Reading a minibinder interface, mutation by mutation

The starting design is a 73-residue helical minibinder, modelled against an AraC-like DNA-binding protein from Bacteroidota. Every structure here is computed, and every verdict on binding is drawn from those structures, with nothing measured.

Starting design: MTRAQRRRIRRLLRRLRRRFLRRNGRSAPFSFRAALASGVLSDAEEDELFDAMLDAGLVPYDDGDELAREFLA

Target: MRNPIPTEYVSRKAEILARFKQVLEDHLDDFMAGRIEKMHEIKEIANIMGLHPVHLSKVIKLETGHHACYFYEQRILLEAKKLLADTTLPIGMIAHRLDYDVSNFTKFFKRFTGITPSSFRKSIANHSE

A model of the two together, with the target as the first chain:
């Protein structure tokens, strides 16, 4: 291999993405643990990073092909599946813990998994044996 | 925001609302977030709306609900 392409040549946007993922994941860990009551908006993440929120949003789309909300949604979906599998909390309680009203949570969950939260929970119970 | 940007965003938000109401009923309470969660736009259509907003200095996740209320009032 010839001289490697300098990481600083491509790295500023990649560094921004890596920092965004770190800041967001740390924040979502705090939110899921109950240490904070509300998910930060993109402007708040950008402020932590010292960036303009439109710039951050464009870098994320360029580097990943996804809008920033995708990363929130993937984490929320993961946590929703855990709560459905690991607890008996009512669907409305799960939605509330994830900062959704129940009808929006059901639409969100079905959009990404193809089935409702209650059907997902039922399918796990049937296969746990 | 320019007049052209405003017209484009309003048109795209009207499309979002129209599809949401068609799927959920004319009386359903519309919001930007609810409509996106229901999946009424294709990926390309979502990109078109989000890119229009970003080009106008708006962040869809942060600003979408207020913008929809304002532009579709």
């Amino acid at each position: 291999m010839r001289n490697p392409i300098p990481t600083e040549y491509v790295s500023r946007k990649a560094e921004i993405l890596a920092r965004f993922k770190q800041v967001l994941e740390d924040h979502l860990d705090d939110f899921m643990a109950g240490r904070i009551e509300k998910m930060h908006e993109i402007k708040e993440i950008a402020n932590i990073m010292g960036l303009h929120p439109v710039h951050l949003s464009k870098v994320i789309k360029l580097e990943t092909g996804h809008h920033a909300c995708y990363f929130y949604e993937q984490r929320i979906l993961l946590e929703a599946k855990k709560l459905l599998a690991d607890t008996t909390l009512p669907i409305g309680m799960i939605a509330h813990r994830l900062d959704y009203d129940v009808s929006n949570f059901t639409k969100f969950f079905k959009r990404f998994t193809g089935i409702t939260p209650s059907s997902f929970r039922k399918s796990i119970a049937n296969h746990s044996e | 925001m320019t007049r052209a940007q405003r017209r484009r965003i309003r048109r795209l938000l009207r499309r979002l609302r129209r599809r949401f109401l068609r799927r959920n009923g004319r009386s359903a309470p519309f919001s930007f977030r609810a409509a996106l969660a229901s999946g009424v736009l294709s990926d390309a259509e979502e990109d078109e709306l989000f890119d229009a907003m970003l080009d106008a200095g708006l962040v869809p996740y942060d600003d979408g609900d207020e913008l929809a209320r304002e532009f579709l009032a």

The binder's third helix lays F50 against target H67 and L54 against target V54, S57 and K58, while its D47 and D55 form salt bridges with target K61 and K58. Further along, binder V59, Y61 and D62 gather around target I42. From the second helix, binder L36 makes a backbone hydrogen bond to target R111.

All mutations are in the binder. Each design is built from and compared with the incumbent, the best design so far.

N24->E changes an asparagine in the first helix that only grazes target K107. Is it predicted to be deleterious to binding?

Result: Yes, deleterious. The glutamate forms a salt bridge with K107, but binder Y61 loses contact with target I42. An exposed ion pair may gain little over leaving both charges in water.

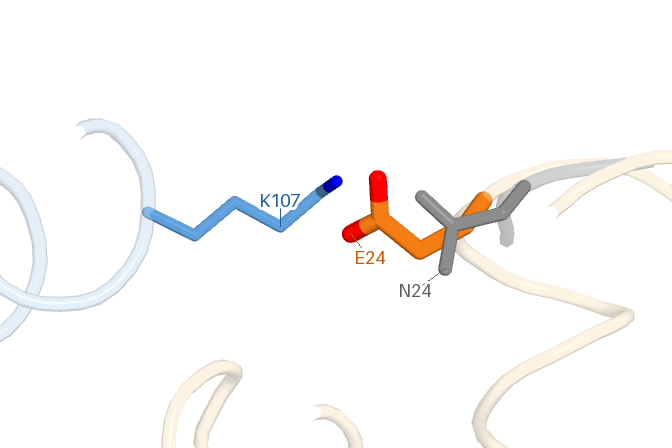
N24->E beside target K107, with the old side chain gray, the new one orange and the target blue. In every panel, a dashed line is a polar contact in that particular model; only those that persist from model to model count as bonds in the text.

A34->V enlarges a second-helix alanine that brushes target N104. Is this design predicted to bind less well than the incumbent?

Result: Yes, weaker binding is predicted. The valine rests against N104, and binder F50 gains target C69, so the contacts do not explain the decline. Valine's poorer fit to a helix is one possibility.

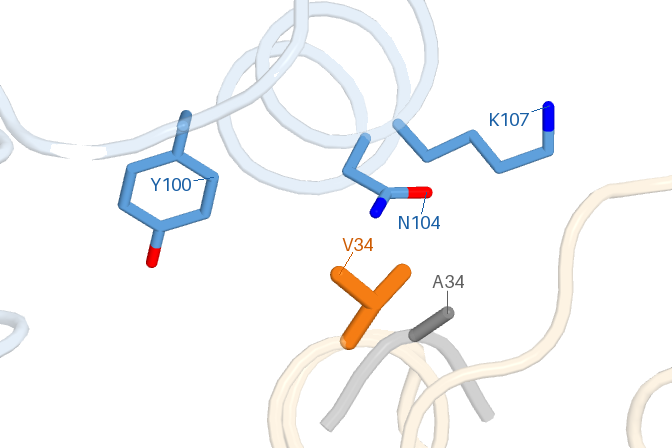
A34->V with target Y100, N104 and K107.

D62->Y replaces a fourth-helix aspartate that hydrogen-bonds to the backbone of target I42 and K43, close to the like charge of target E41. Which way does predicted affinity move?

Result: Sharply downward. The complex can no longer be modelled with confidence. A short carboxylate suits exposed backbone NH groups, and a bulky ring probably cannot take over that role.

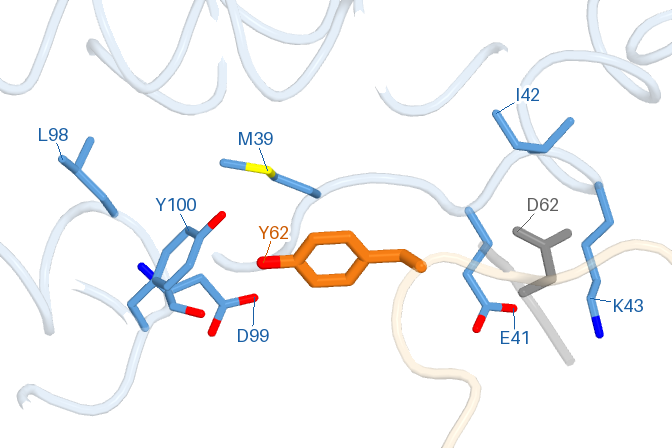
D62->Y laid onto the earlier pose, near target E41, I42, K43 and Y100.

N24->R puts a positive charge on the residue that grazes target K107. Does it rate as positive, negative or null for predicted affinity?

Result: Negative, most likely. The arginine lies against K107, bringing like charges together, and contacts gained by binder A34, A37 and F50 do not compensate. Since glutamate also loses, the site may prefer a short, neutral residue.

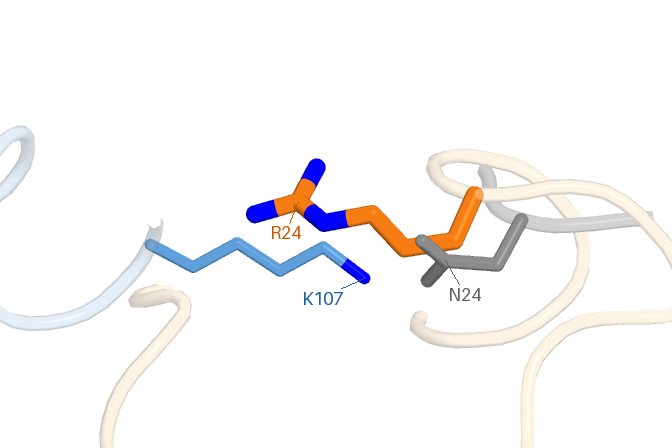
N24->R next to target K107.

F50->A + G57->A removes the ring that leans on target H67 and adds a methyl group to a loop glycine just within reach of target V54. Is the pair deleterious to modelled binding?

Result: Yes, severely, and no reliable placement of the binder emerges. Lost aromatic packing and a stiffer loop are both plausible causes, which this design cannot separate.

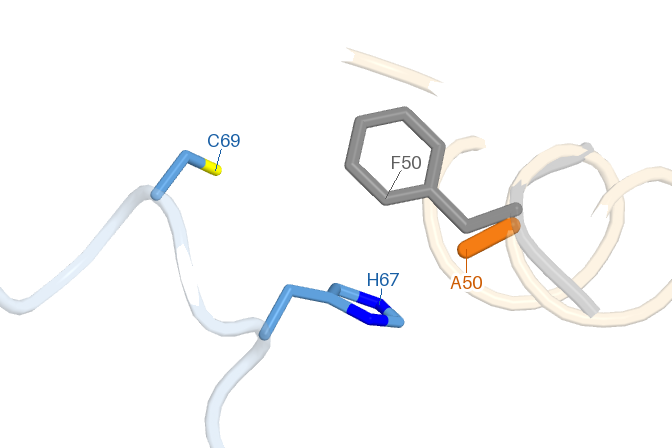
F50->A laid onto the earlier pose, with target H67 and C69.

R23->K + S38->T changes a first-helix arginine with no lasting target contact and a second-helix serine that skims target K107. Would one expect this design to bind less well?

Result: No; better binding is expected, and it becomes the incumbent. K23 stays clear of the target, while T38 settles against K107. Binder N24 now hydrogen-bonds to K107, and binder R33 gains a salt bridge and a hydrogen bond with target D99. Threonine's extra methyl group is a plausible contributor, though neither mutation is tested alone.

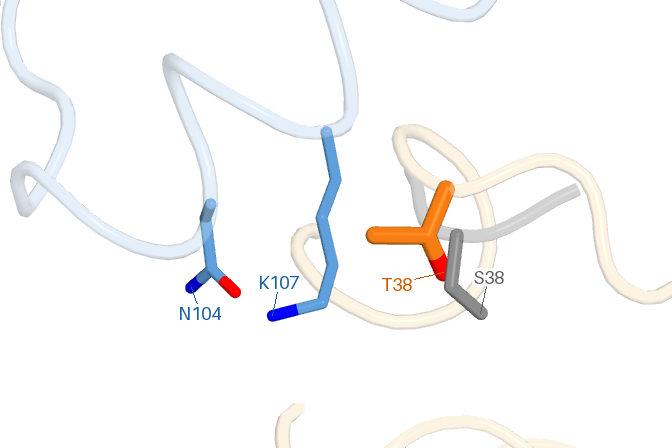
S38->T with target N104 and K107.

A34->L + D62->W enlarges both the alanine now resting on target N104 and the aspartate bonded to the backbone of target I42 and K43. Where does predicted affinity go?

Result: Far downward, with the binding mode left uncertain. Tryptophan may repeat tyrosine's trouble at position 62, and leucine may crowd position 34, where valine is already unfavorable. Their shares are unknown.

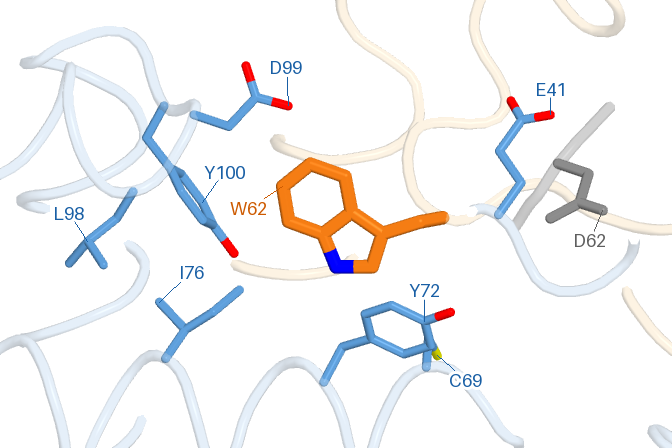
D62->W laid onto the earlier pose, near target E41, C69, Y72 and Y100.

L58->I swaps a loop leucine, in marginal contact with target V54, for its isomer. Is the predicted effect positive, negative or null?

Result: Null, most likely, so the incumbent stays. The isoleucine makes no consistent target contact. The leucine's light touch apparently contributes little.

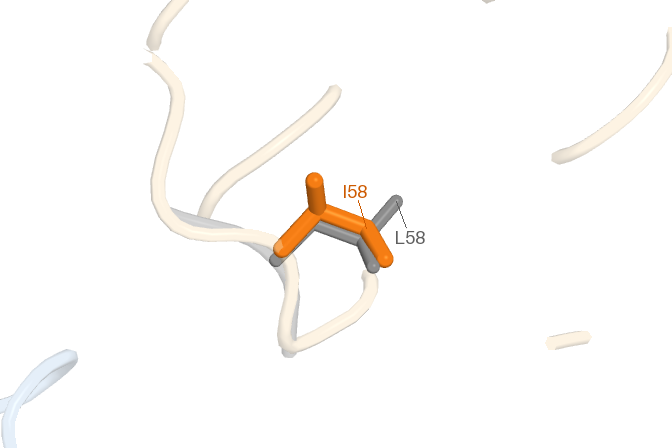
L58->I, with no target residue close enough to draw.

F50->V + L54->Y shrinks the side chain covering target H67 and C69 and enlarges the one lying across target V54, S57 and K58. Is this predicted to harm binding?

Result: Yes, greatly; the model finds no convincing arrangement for the complex. Both residues stay largely nonpolar, which suggests that shape matters along the third helix, though either mutation could be responsible.

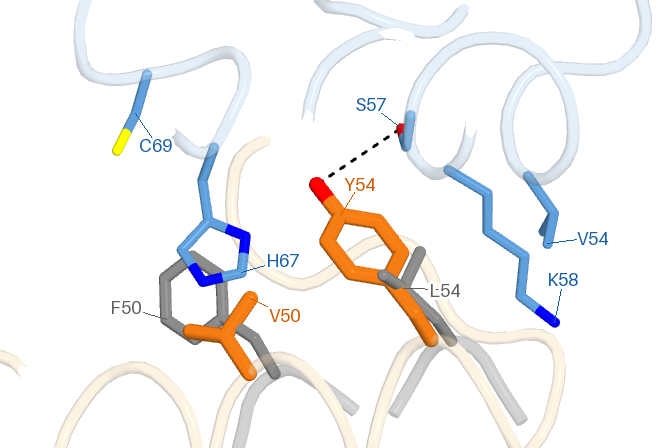
F50->V + L54->Y with target V54, S57, K58, H67 and C69.

G57->S gives a small polar side chain to the loop glycine at the edge of target V54. Is this design expected to bind less well than the incumbent?

Result: Yes, much weaker binding is predicted. The serine still only brushes V54, but binder A34 and A37 lose target N104 and F108, and binder D55 loses its salt bridge with target K58. The turn may need a backbone shape that glycine adopts most easily, which would also fit the earlier design containing G57->A.

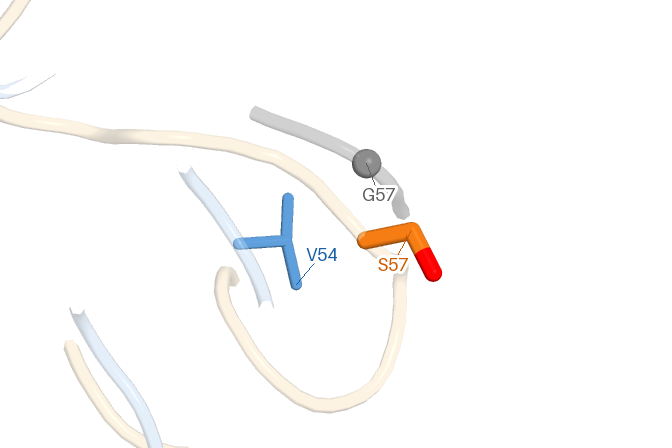
G57->S beside target V54.

R17->H alters a first-helix arginine that has no regular contact with the target. In which direction does computed affinity move?

Result: Upward, and this design is the new incumbent. The histidine makes no regular contact either. Binder P29 comes to rest on target D101 and gains a backbone hydrogen bond to target N104, while binder N24 and R33 lose hydrogen bonds to target K107 and D99. The benefit seems indirect, and the contacts do not establish its cause.

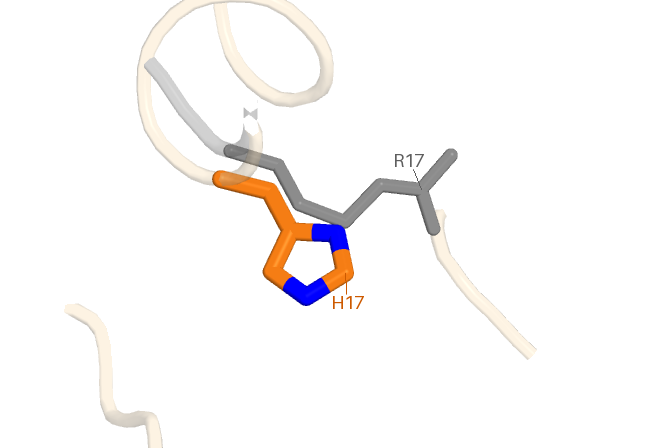
R17->H, with no target residue near enough to show.

L36->A + D62->N trims the leucine whose backbone bonds to target R111 and neutralizes the aspartate beside target E41. Does the pair rate as positive, negative or null in the prediction?

Result: Negative, most likely. A36 keeps its backbone bond, and N62 keeps the bonds to target I42 and K43 while adding one to E41. Binder N24 and R33 regain their hydrogen bonds, but binder F20, N24 and P29 lose packing against target N104, K107 and D101. Relieving a repulsion is no guarantee of improvement, although the cost could come from either mutation.

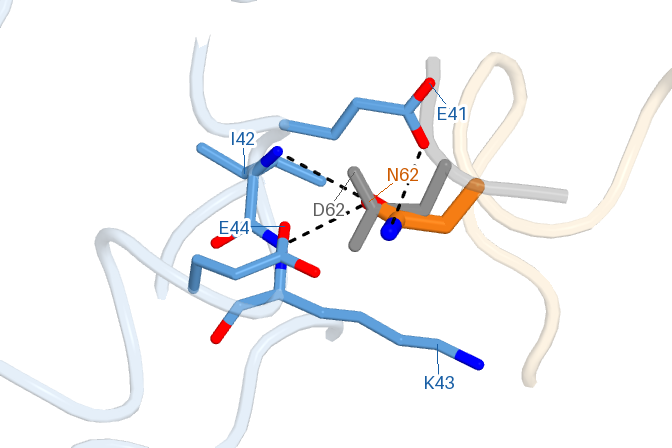
D62->N with target E41, I42, K43 and E44.

P29->Q replaces the loop proline that sits against target D101 and bonds through its backbone to target N104. Is it deleterious to predicted binding?

Result: No, it is neutral, and the proline is kept. Q29 makes backbone hydrogen bonds with both D101 and N104, so the proline ring itself appears dispensable.

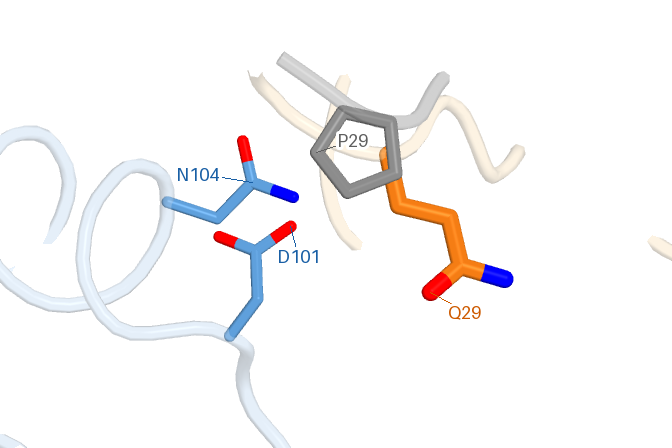
P29->Q with target D101 and N104.

L54->E puts a charge on the third-helix residue spanning target V54, S57 and K58. Would one expect poorer binding than the incumbent's?

Result: Yes, poorer binding is expected. The glutamate only skims those residues and forms no salt bridge with K58, though binder D63 gains one with target K43. The patch probably wants a nonpolar partner for the valine and for the hydrocarbon stem of the lysine.

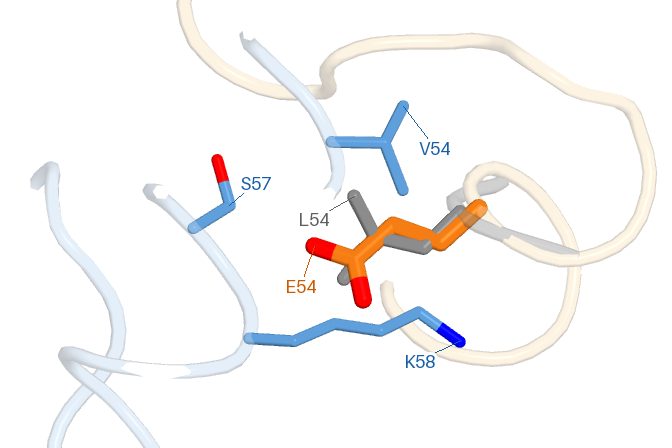
L54->E facing target V54, S57 and K58.

D55->Q + L58->Y changes an aspartate that in this incumbent only brushes target K58, along with the loop leucine at the fringe of target V54. Which way does modelled affinity shift?

Result: Steeply downward. Neither new residue holds a contact with the target. The small loss of contact hardly explains so large a fall; removing a charge near K58 or disturbing the loop with a ring could each contribute.

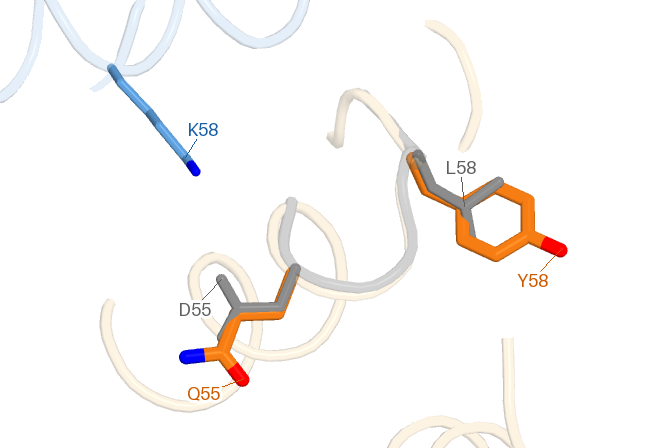
D55->Q + L58->Y near target K58.

L36->V places a shorter, branched side chain on the second-helix residue whose backbone bonds to target R111. Is that positive, negative or null for predicted affinity?

Result: Positive, most likely, and it takes over as incumbent. The backbone bond persists, and contact with target F108 passes from binder A37 to binder T38. Valine may let the helix seat a little differently. Smaller is not necessarily better, since the design with alanine here loses, albeit with a second mutation.

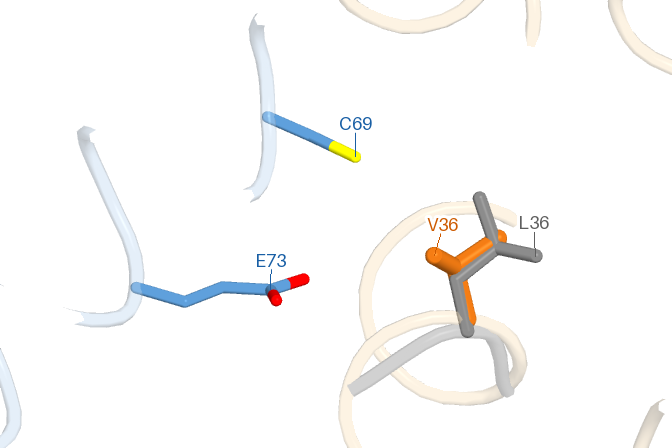
L36->V with target C69 and E73.

P29->D + F50->N changes the proline against target D101 and N104 and the ring against target H67 and C69. Is the combination predicted to be deleterious?

Result: Yes, strongly. D29 keeps the backbone bond to N104 but sets a negative charge beside D101, while N50 retains H67 and loses C69. Repulsion and reduced nonpolar cover may both count, and neither is isolated.

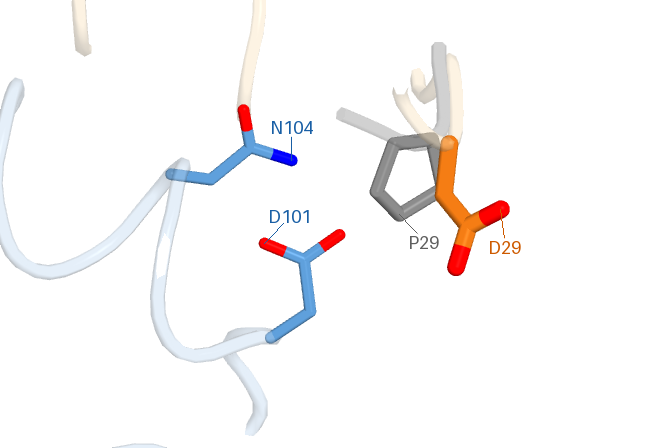
P29->D with target D101 and N104.

P29->N puts a small amide in place of that same proline next to target D101 and N104. Would one anticipate a drop in predicted binding?

Result: No, comparable binding is predicted, and the incumbent stands. The asparagine hydrogen-bonds to D101 and preserves the backbone bond to N104. As with glutamine, a neutral polar residue seems to be a fair exchange for proline.

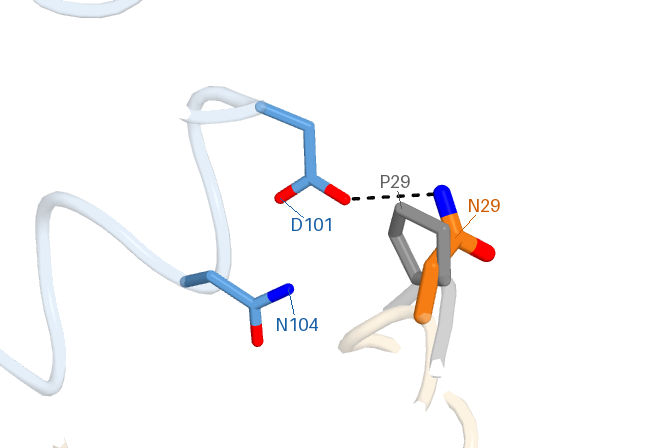
P29->N with target D101 and N104.

E46->R reverses the charge of a third-helix glutamate lying against target H67. Where does predicted affinity head?

Result: Downward. The arginine gives up H67 and approaches the positive charge of target R111, a likely source of repulsion. Binder A37 also loses target Y100, though binder N24 recovers its hydrogen bond to target K107.

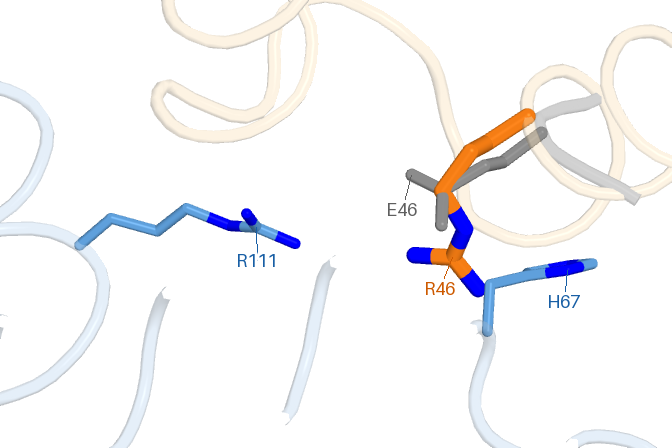
E46->R with target H67 and R111.

The best design overall carries R17->H + R23->K + L36->V + S38->T. Its interface is modelled with confidence, and it is predicted to bind far better than the starting design.

Final design: MTRAQRRRIRRLLRRLHRRFLRKNGRSAPFSFRAAVATGVLSDAEEDELFDAMLDAGLVPYDDGDELAREFLA

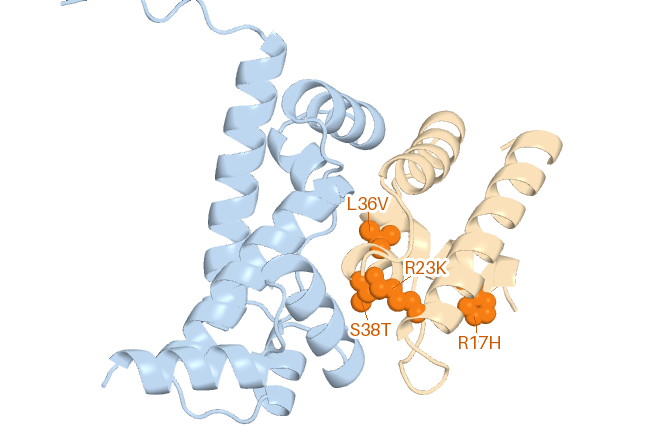
The final complex, with the target pale blue, the binder pale orange and the side chains that differ from the start as orange spheres.

For this target, the predictions favor keeping the core of the starting interface. Binder position 54 wants a nonpolar side chain such as leucine over target V54, S57 and K58. Position 50 appears to want its aromatic ring on target H67 and C69, although it is only ever changed alongside another residue. Glycine is favored at 57, and aspartate at 62 against the backbone of target I42 and K43. Binder V59 and Y61, never mutated, supply further packing around I42, while acidic binder residues 46, 47 and 55 meet target H67, K61 and K58.

Toward target N104, K107, F108 and R111, the predictions favor compact, uncharged residues: asparagine at binder position 24, alanine at 34, valine at 36 and threonine at 38, the last adopted together with lysine at 23. Position 29 accepts proline or a neutral amide, and histidine at 17 helps without steady contact. They disfavor large rings at 62, either charge at 24, a negative charge at 54 and a positive one at 46. An added contact or salt bridge is not enough on its own to raise predicted affinity.